User: The target is a DUF4911 domain-containing protein from Bacillota.

Target sequence: MNLFISSKEYDYHTLVKVAEMAGLAGVVGFHQAGDDYLVTFPDSDKTEALIADYKGRLKDLENNIWSH

Starting nanobody, numbered sequentially along the chain: QVQLQESGGGLVQPGGSLRLSCAASGFTISDYVMGWFRQAPGKEREFVAASRRSVGIKNYADSVKGRFTISTDNAKNTVYLQMNSLNSGDTAVYYCAALKPSMFTLSDKDDYDYWGQGTQVTVSS

Here is the predicted structure of the unmutated complex.
């Protein structure tokens, strides 16, 4: 399952760093298609929860940048 | 103002075919993710098909793979759902949806920003 993330809103290093902090190193793949980064999750019963957690971490980082 | 208008719903026999159309205004469909969802009575709205046209990626629910095809006509700013080999499990109100790309999956209804009013598809013997 692919999570699509705009390359105009997040940089690649941020995506990789947050994945490492979430314990997803070696679990997900990273690709780019046009203006989208694709984070590829395995097909499993846990994937929806992993995607939700990862999205939440990225959104929290975005909100904390603007809160200062 | 963004508007989505579905059409082409109706009554069809099992094994039959139907093509749904969704005319979009207020945005260019090639800049958006375009999707189809459906809702049967007493059930939650479920994913059917979606297209991220700018990167050539499509996704389908397992229950419709090989039977349904999503396509676009950019000149008419319209997205289509070709439905073949219809069965009673396909009876539902079908909704067109649009998503402005940011952070999303193709199949998550909560990621979609705009919705049409729906068109009824009924498969009856």

Reply: All structures and outcomes here are computed predictions, with no experimental confirmation.

User: Does the nanobody's Ser107Thr variant show enhanced predicted affinity over the starting design?

Reply: No, predicted affinity is diminished, so the start remains the working design. Serine and threonine at this CDR3 position both only graze target Met1, and the contacts don't explain the loss.

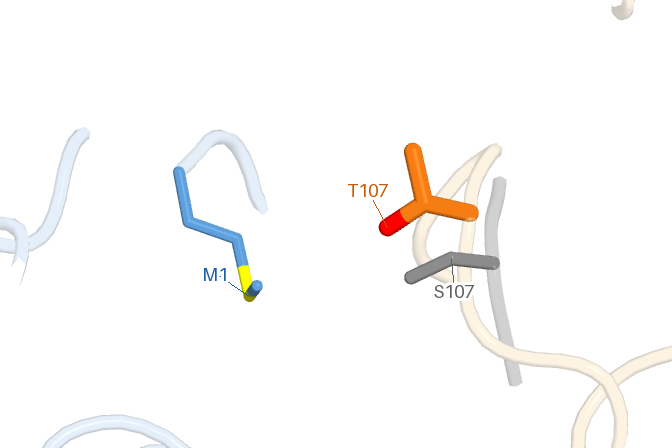
Ser107Thr beside target Met1, with the old side chain gray, the new one orange and the target blue. Each close-up shows one of several predicted models, with close polar atoms joined by dashes; the text follows the consensus of the predictions, so the two can differ.

User: Would Asp111Glu be expected to bind less well than the working design?

Reply: Yes, it is expected to bind less well. Asp111 in CDR3 forms a salt bridge with Lys55 on a target helix, whereas the variant cannot be placed reliably. Glutamate keeps the charge, so its extra length may be the problem.

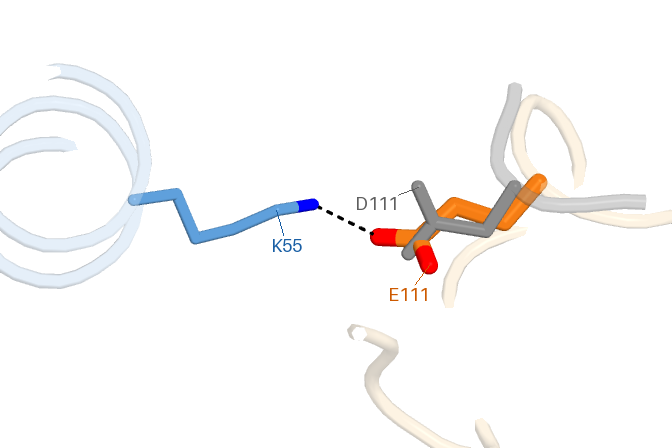
Asp111Glu with target Lys55.

User: Is Arg52Tyr + Arg53Val + Ser54Asn predicted to bind less well?

Reply: No, it is predicted to bind better and becomes the working design. In CDR2, Arg52's salt bridge to target Asp36 gives way to a tyrosine that hydrogen-bonds to that aspartate and rests against both it and target Phe4. Positions 53 and 54 make no lasting contact before or after, and binder Val55 loses its packing on target Ala33. The aromatic contact may help, but no swap is isolated.

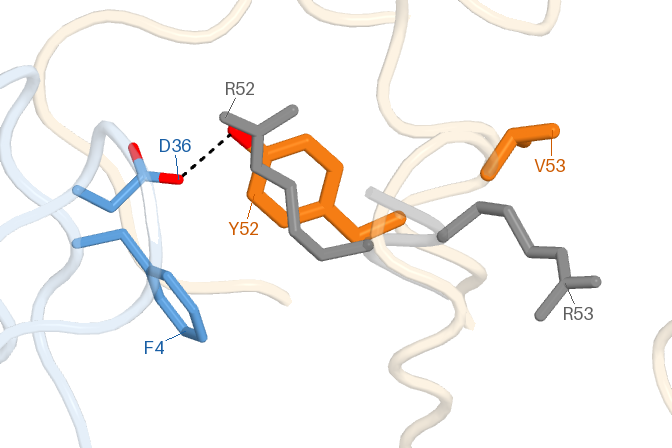
Arg52Tyr + Arg53Val with target Phe4 and Asp36.

User: How does Ser102Tyr fare against the working design?

Reply: It fares about equally in the prediction, so serine stays. This CDR3 residue keeps its backbone hydrogen bond to target Ser6. Tyrosine trades a hydrogen bond to target Glu9 for packing against it and adds hydrogen bonds to target Tyr10 and Glu62, without net benefit.

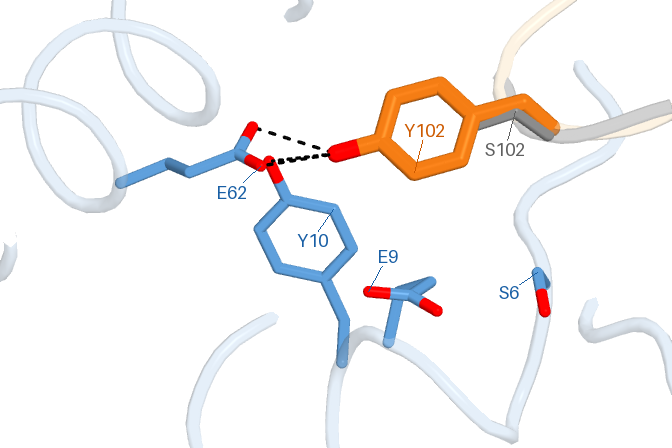
Ser102Tyr with target Ser6, Glu9, Tyr10 and Glu62.

User: For Ser102Gly, which way does predicted binding move, if at all?

Reply: Upward: predicted binding improves, and Gly102 is carried forward. The hydrogen bond to target Glu9 disappears, while the backbone bond to target Ser6 remains. Glycine allows more backbone conformations, but the contacts don't explain the gain.

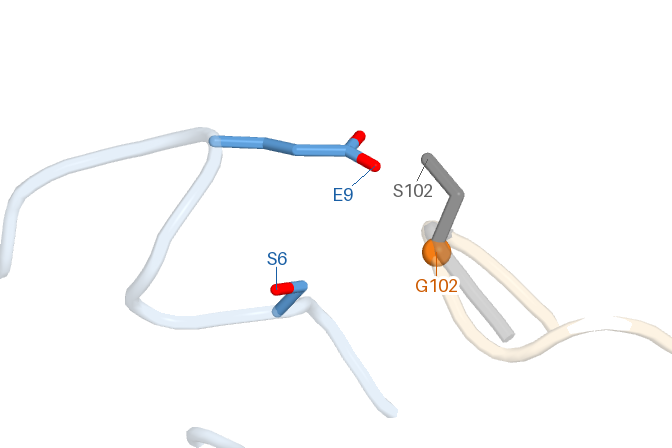
Ser102Gly with target Ser6 and Glu9.

User: Does Lys100Asn + Gly102Ser + Thr105Val + Leu106Tyr show enhanced computed affinity?

Reply: No, computed affinity is diminished. In CDR3, position 100 still makes no stable contact, and Ser102 regains its bond to target Glu9. Val105 adds target Met1 to threonine's partners, Leu3 and Ile51, while Tyr106 lies against target Phe4 as leucine does. Undoing the favorable glycine swap plausibly contributes.

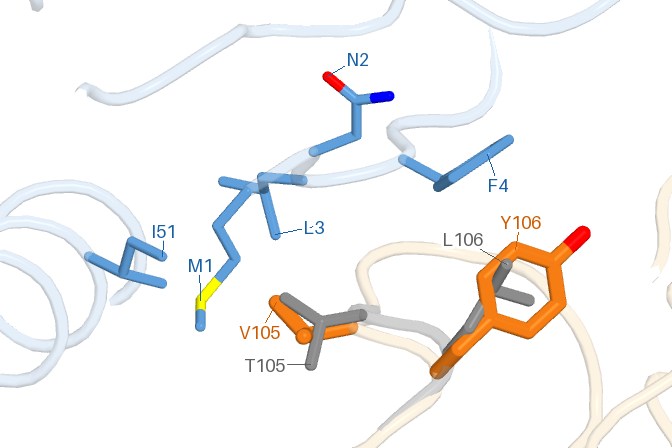
Thr105Val + Leu106Tyr with target Met1, Leu3, Phe4 and Ile51.

User: Would Thr105Ser be expected to bind less well?

Reply: Yes, weaker binding is expected. Threonine nestles against target Leu3 and Ile51, but serine only brushes them and target Met1 and Asn2. The missing methyl group probably matters on this hydrophobic patch, and a new salt bridge from binder Asp108 to target Lys55 does not compensate.

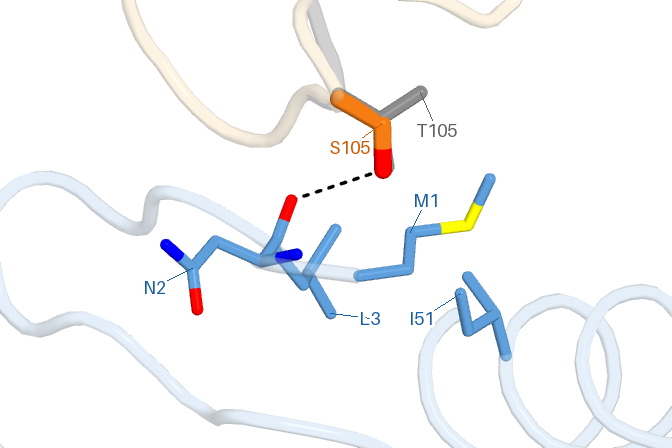
Thr105Ser with target Met1, Asn2, Leu3 and Ile51.

User: Is Leu99Val + Gly102Ser + Met103Ile predicted to bind less well?

Reply: Yes, far less well, with no dependable binding arrangement predicted. In the working design's CDR3, Leu99 has no steady partner, Gly102 bonds to target Ser6, and Met103 lies against target Tyr10 and the helical Lys55, Leu58 and Lys59. Branched isoleucine may fit there less readily than flexible methionine, though the helpful glycine is lost too.

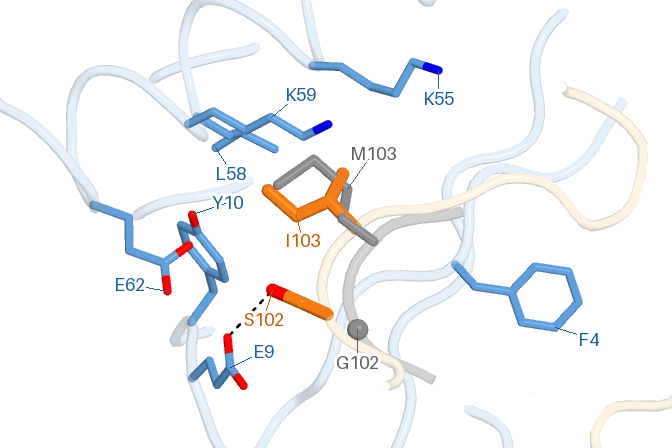
Met103Ile + Gly102Ser with target Glu9, Tyr10, Lys55, Leu58 and Lys59.

User: How does Tyr52Gly + Gly102Ala + Phe104Trp + Leu106Val fare?

Reply: It is predicted to fare far worse, and its placement is uncertain. Binder Tyr52, Phe104 and Leu106 normally all press on target Phe4, while Gly102 bonds to target Ser6. Removing one ring, enlarging another and shortening the leucine may dismantle that cluster.

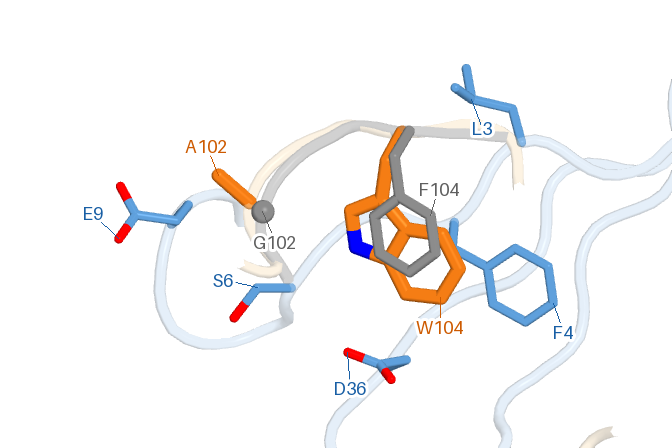
Phe104Trp + Gly102Ala with target Leu3, Phe4, Ser6 and Glu9.

User: For Gly102Asn + Met103Tyr + Leu106Tyr, what is the direction of any change?

Reply: Sharply downward: modelled binding deteriorates, leaving no trustworthy contacts to inspect. The original residues meet target Ser6, the patch around Leu58, and Phe4, respectively. A rigid ring may not fit where methionine does, but the other swaps could share the blame.

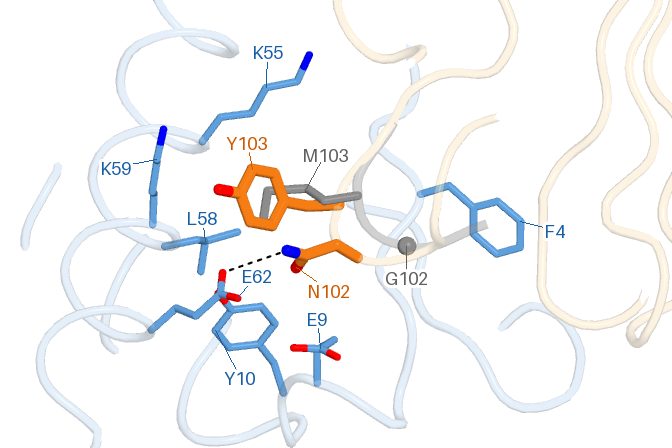
Met103Tyr + Gly102Asn with target Glu9, Tyr10, Lys55, Leu58 and Lys59.

User: Does Tyr52Trp + Asp108Gln + Asp111Gln show enhanced predicted affinity?

Reply: No, predicted affinity is greatly diminished, and the complex is poorly defined. Tryptophan is bulkier than the tyrosine that meets target Phe4 and Asp36, and lacks its hydroxyl. The glutamines remove negative charge near target Lys55, which binder Asp111 pairs with and Asp108 grazes. Either change could hurt.

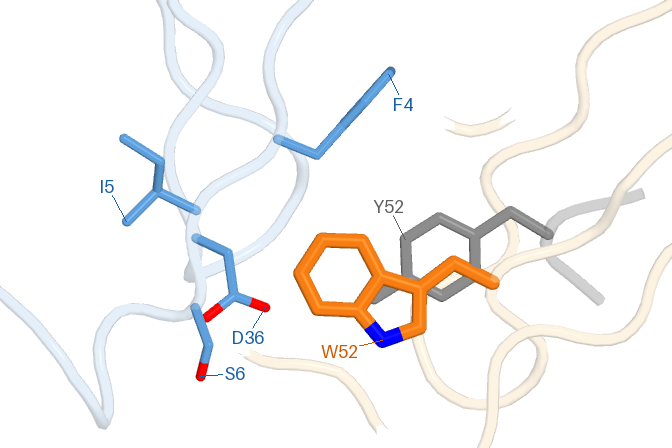
Tyr52Trp with target Phe4, Ile5, Ser6 and Asp36.

User: Would Val55Ile + Phe104Ile + Asp111Gln be expected to bind less well?

Reply: Yes, much weaker binding is expected, with no clear placement. Val55 in CDR2 only skims target Ala33 and Asp36. Likelier causes are the loss of Phe104's ring against target Phe4 and of Asp111's charge opposite target Lys55.

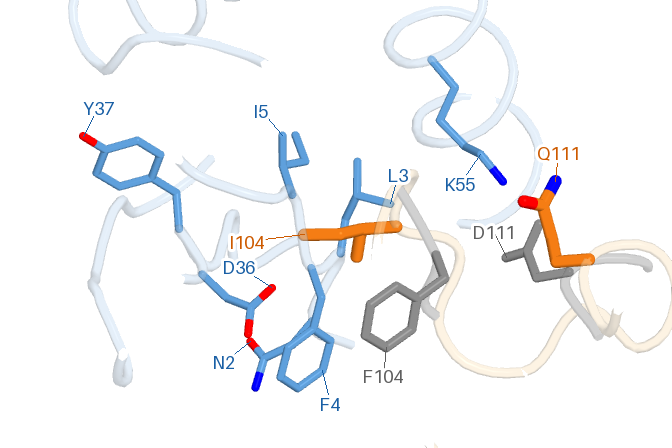
Phe104Ile + Asp111Gln laid onto the working design's pose, with target Phe4 and Lys55.

User: Is Gly102Tyr + Phe104Leu + Thr105Glu + Leu106Asn predicted to bind less well?

Reply: Yes, far less well, and the predicted geometry is unreliable. Tyrosine at 102 preserves the bond to target Ser6 in an earlier variant. Suspicion falls more on losing Phe104's ring and bringing charged or polar groups to the target's hydrophobic Leu3, Ile51 and Phe4.

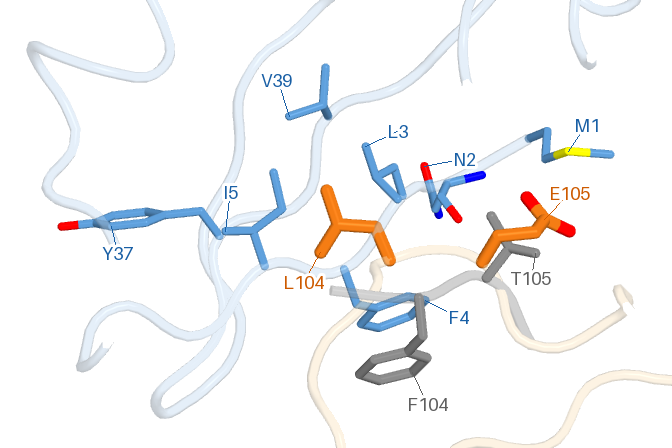
Phe104Leu + Thr105Glu laid onto the working design's pose, with target Met1, Leu3 and Phe4.

User: Briefly, how does Tyr52Gln + Pro101Ile + Phe104Lys fare?

Reply: It fares far worse in the prediction and finds no convincing position. The aromatic rings at 52 and 104, both against target Phe4, give way to polar or charged side chains. Pro101 has no stable target contact, but may help shape CDR3.

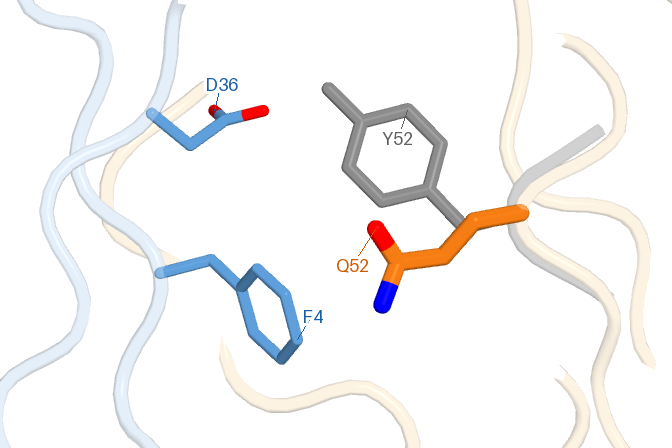
Tyr52Gln laid onto the working design's pose, with target Phe4 and Asp36.

User: For Val33Ala + Tyr52Arg + Ile57Val + Leu99Ala, what is the direction of any change?

Reply: Upward: computed binding improves, making this the working design. Arg52 replaces tyrosine's hydrogen bond to target Asp36 with a salt bridge and, unlike at the start, also leans on target Phe4. Val57 in CDR2 keeps isoleucine's contact with that ring. Positions 33, in CDR1, and 99 have no steady target contact either way. Smaller side chains might let the loops settle differently, but no single swap can take the credit.

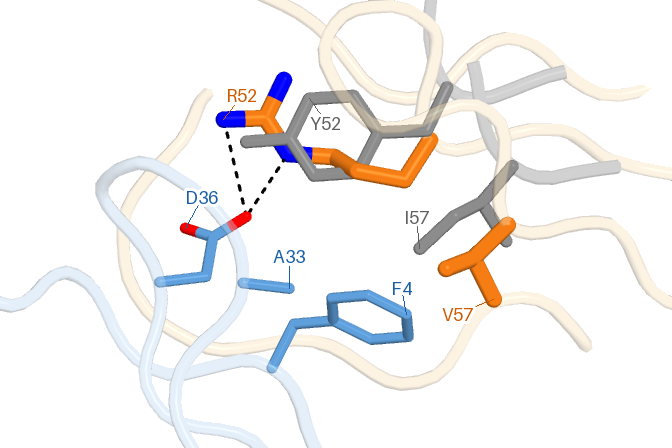
Tyr52Arg + Ile57Val with target Phe4, Ala33 and Asp36.

User: Does Gly102Leu show enhanced modelled affinity?

Reply: No, modelled affinity is comparable, so glycine stays. Leucine keeps the backbone bond to target Ser6 and adds packing against target Glu9. There seems to be room for bulk here, but little reward.

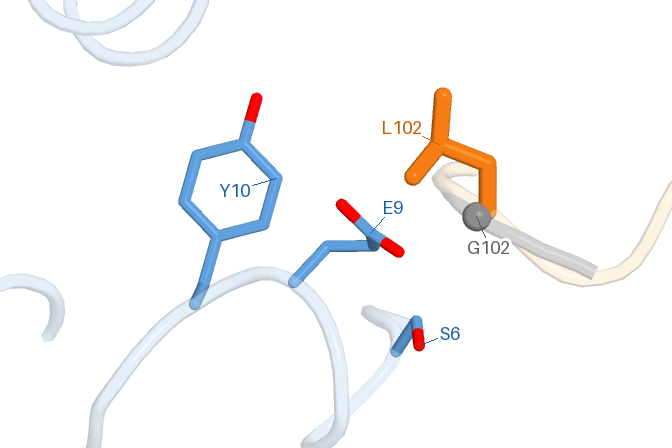
Gly102Leu with target Ser6, Glu9 and Tyr10.

User: Would Pro101Leu + Met103Ser + Thr105Ser be expected to bind less well?

Reply: Yes, it is expected to bind far less well, without a settled pose. Pro101 only brushes target Glu9, but small, polar serines probably cannot replace Met103 against the target helix or Thr105 against target Leu3 and Ile51. Thr105Ser already hurts alone in an earlier design.

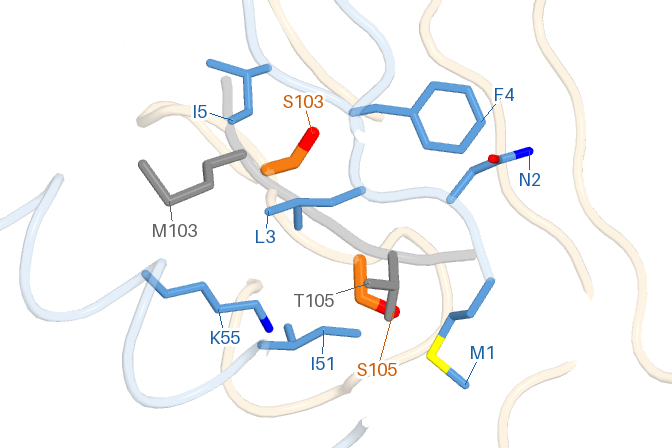
Met103Ser + Thr105Ser with target Leu3, Ile51 and Lys55.

User: Is Thr105Val alone predicted to bind less well?

Reply: No, it is predicted to bind about as well, and threonine stays. Valine retains the contacts with target Leu3 and Ile51 and adds target Met1. Taken with the serine result, this suggests that branched shape matters more than the hydroxyl.

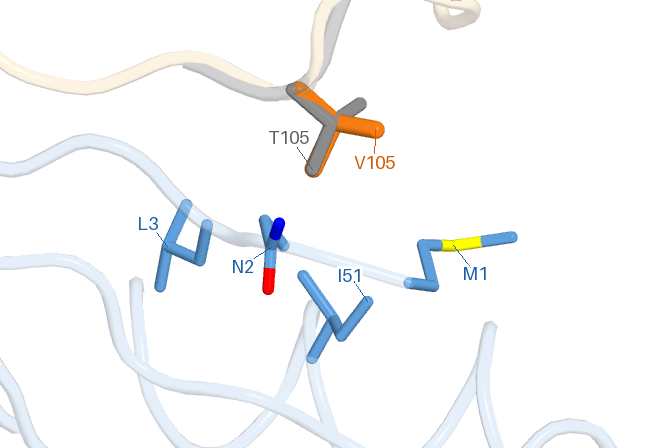
Thr105Val with target Met1, Asn2, Leu3 and Ile51.

User: Which design is best overall?

Reply: The working design, carrying Val33Ala + Arg53Val + Ser54Asn + Ile57Val + Leu99Ala + Ser102Gly, with position 52 back to arginine. It is predicted to bind far better than the start, through a confidently modelled interface.

Final sequence: QVQLQESGGGLVQPGGSLRLSCAASGFTISDYAMGWFRQAPGKEREFVAASRVNVGVKNYADSVKGRFTISTDNAKNTVYLQMNSLNSGDTAVYYCAAAKPGMFTLSDKDDYDYWGQGTQVTVSS

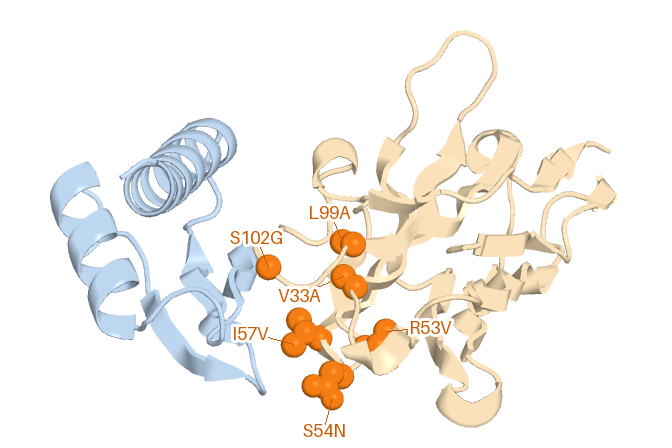
The final complex, with the target pale blue, the binder pale orange and side chains that differ from the start as orange spheres.

User: What does this target want from a binder?

Reply: The predictions favor a CDR3 whose backbone pairs with a target strand, binder 102 with Ser6 and binder 104 with Phe4. Glycine beats serine at 102, and leucine does about as well as glycine. They also favor threonine or valine at 105 against target Leu3 and Ile51, and aspartate at 111 opposite target Lys55.

With evidence only from combined swaps, they favor keeping flexible Met103 against target Tyr10 and the helix, and aromatic Phe104 with aliphatic Leu106 and Val57 around target Phe4. Arginine or tyrosine at 52 can engage both that ring and target Asp36, while binder Val55 covers target Ala33.

They argue against serine at 105, glutamate at 111, and combinations that replace Met103 or Phe104 or neutralize Asp111. Extra contacts alone do not ensure better predicted binding.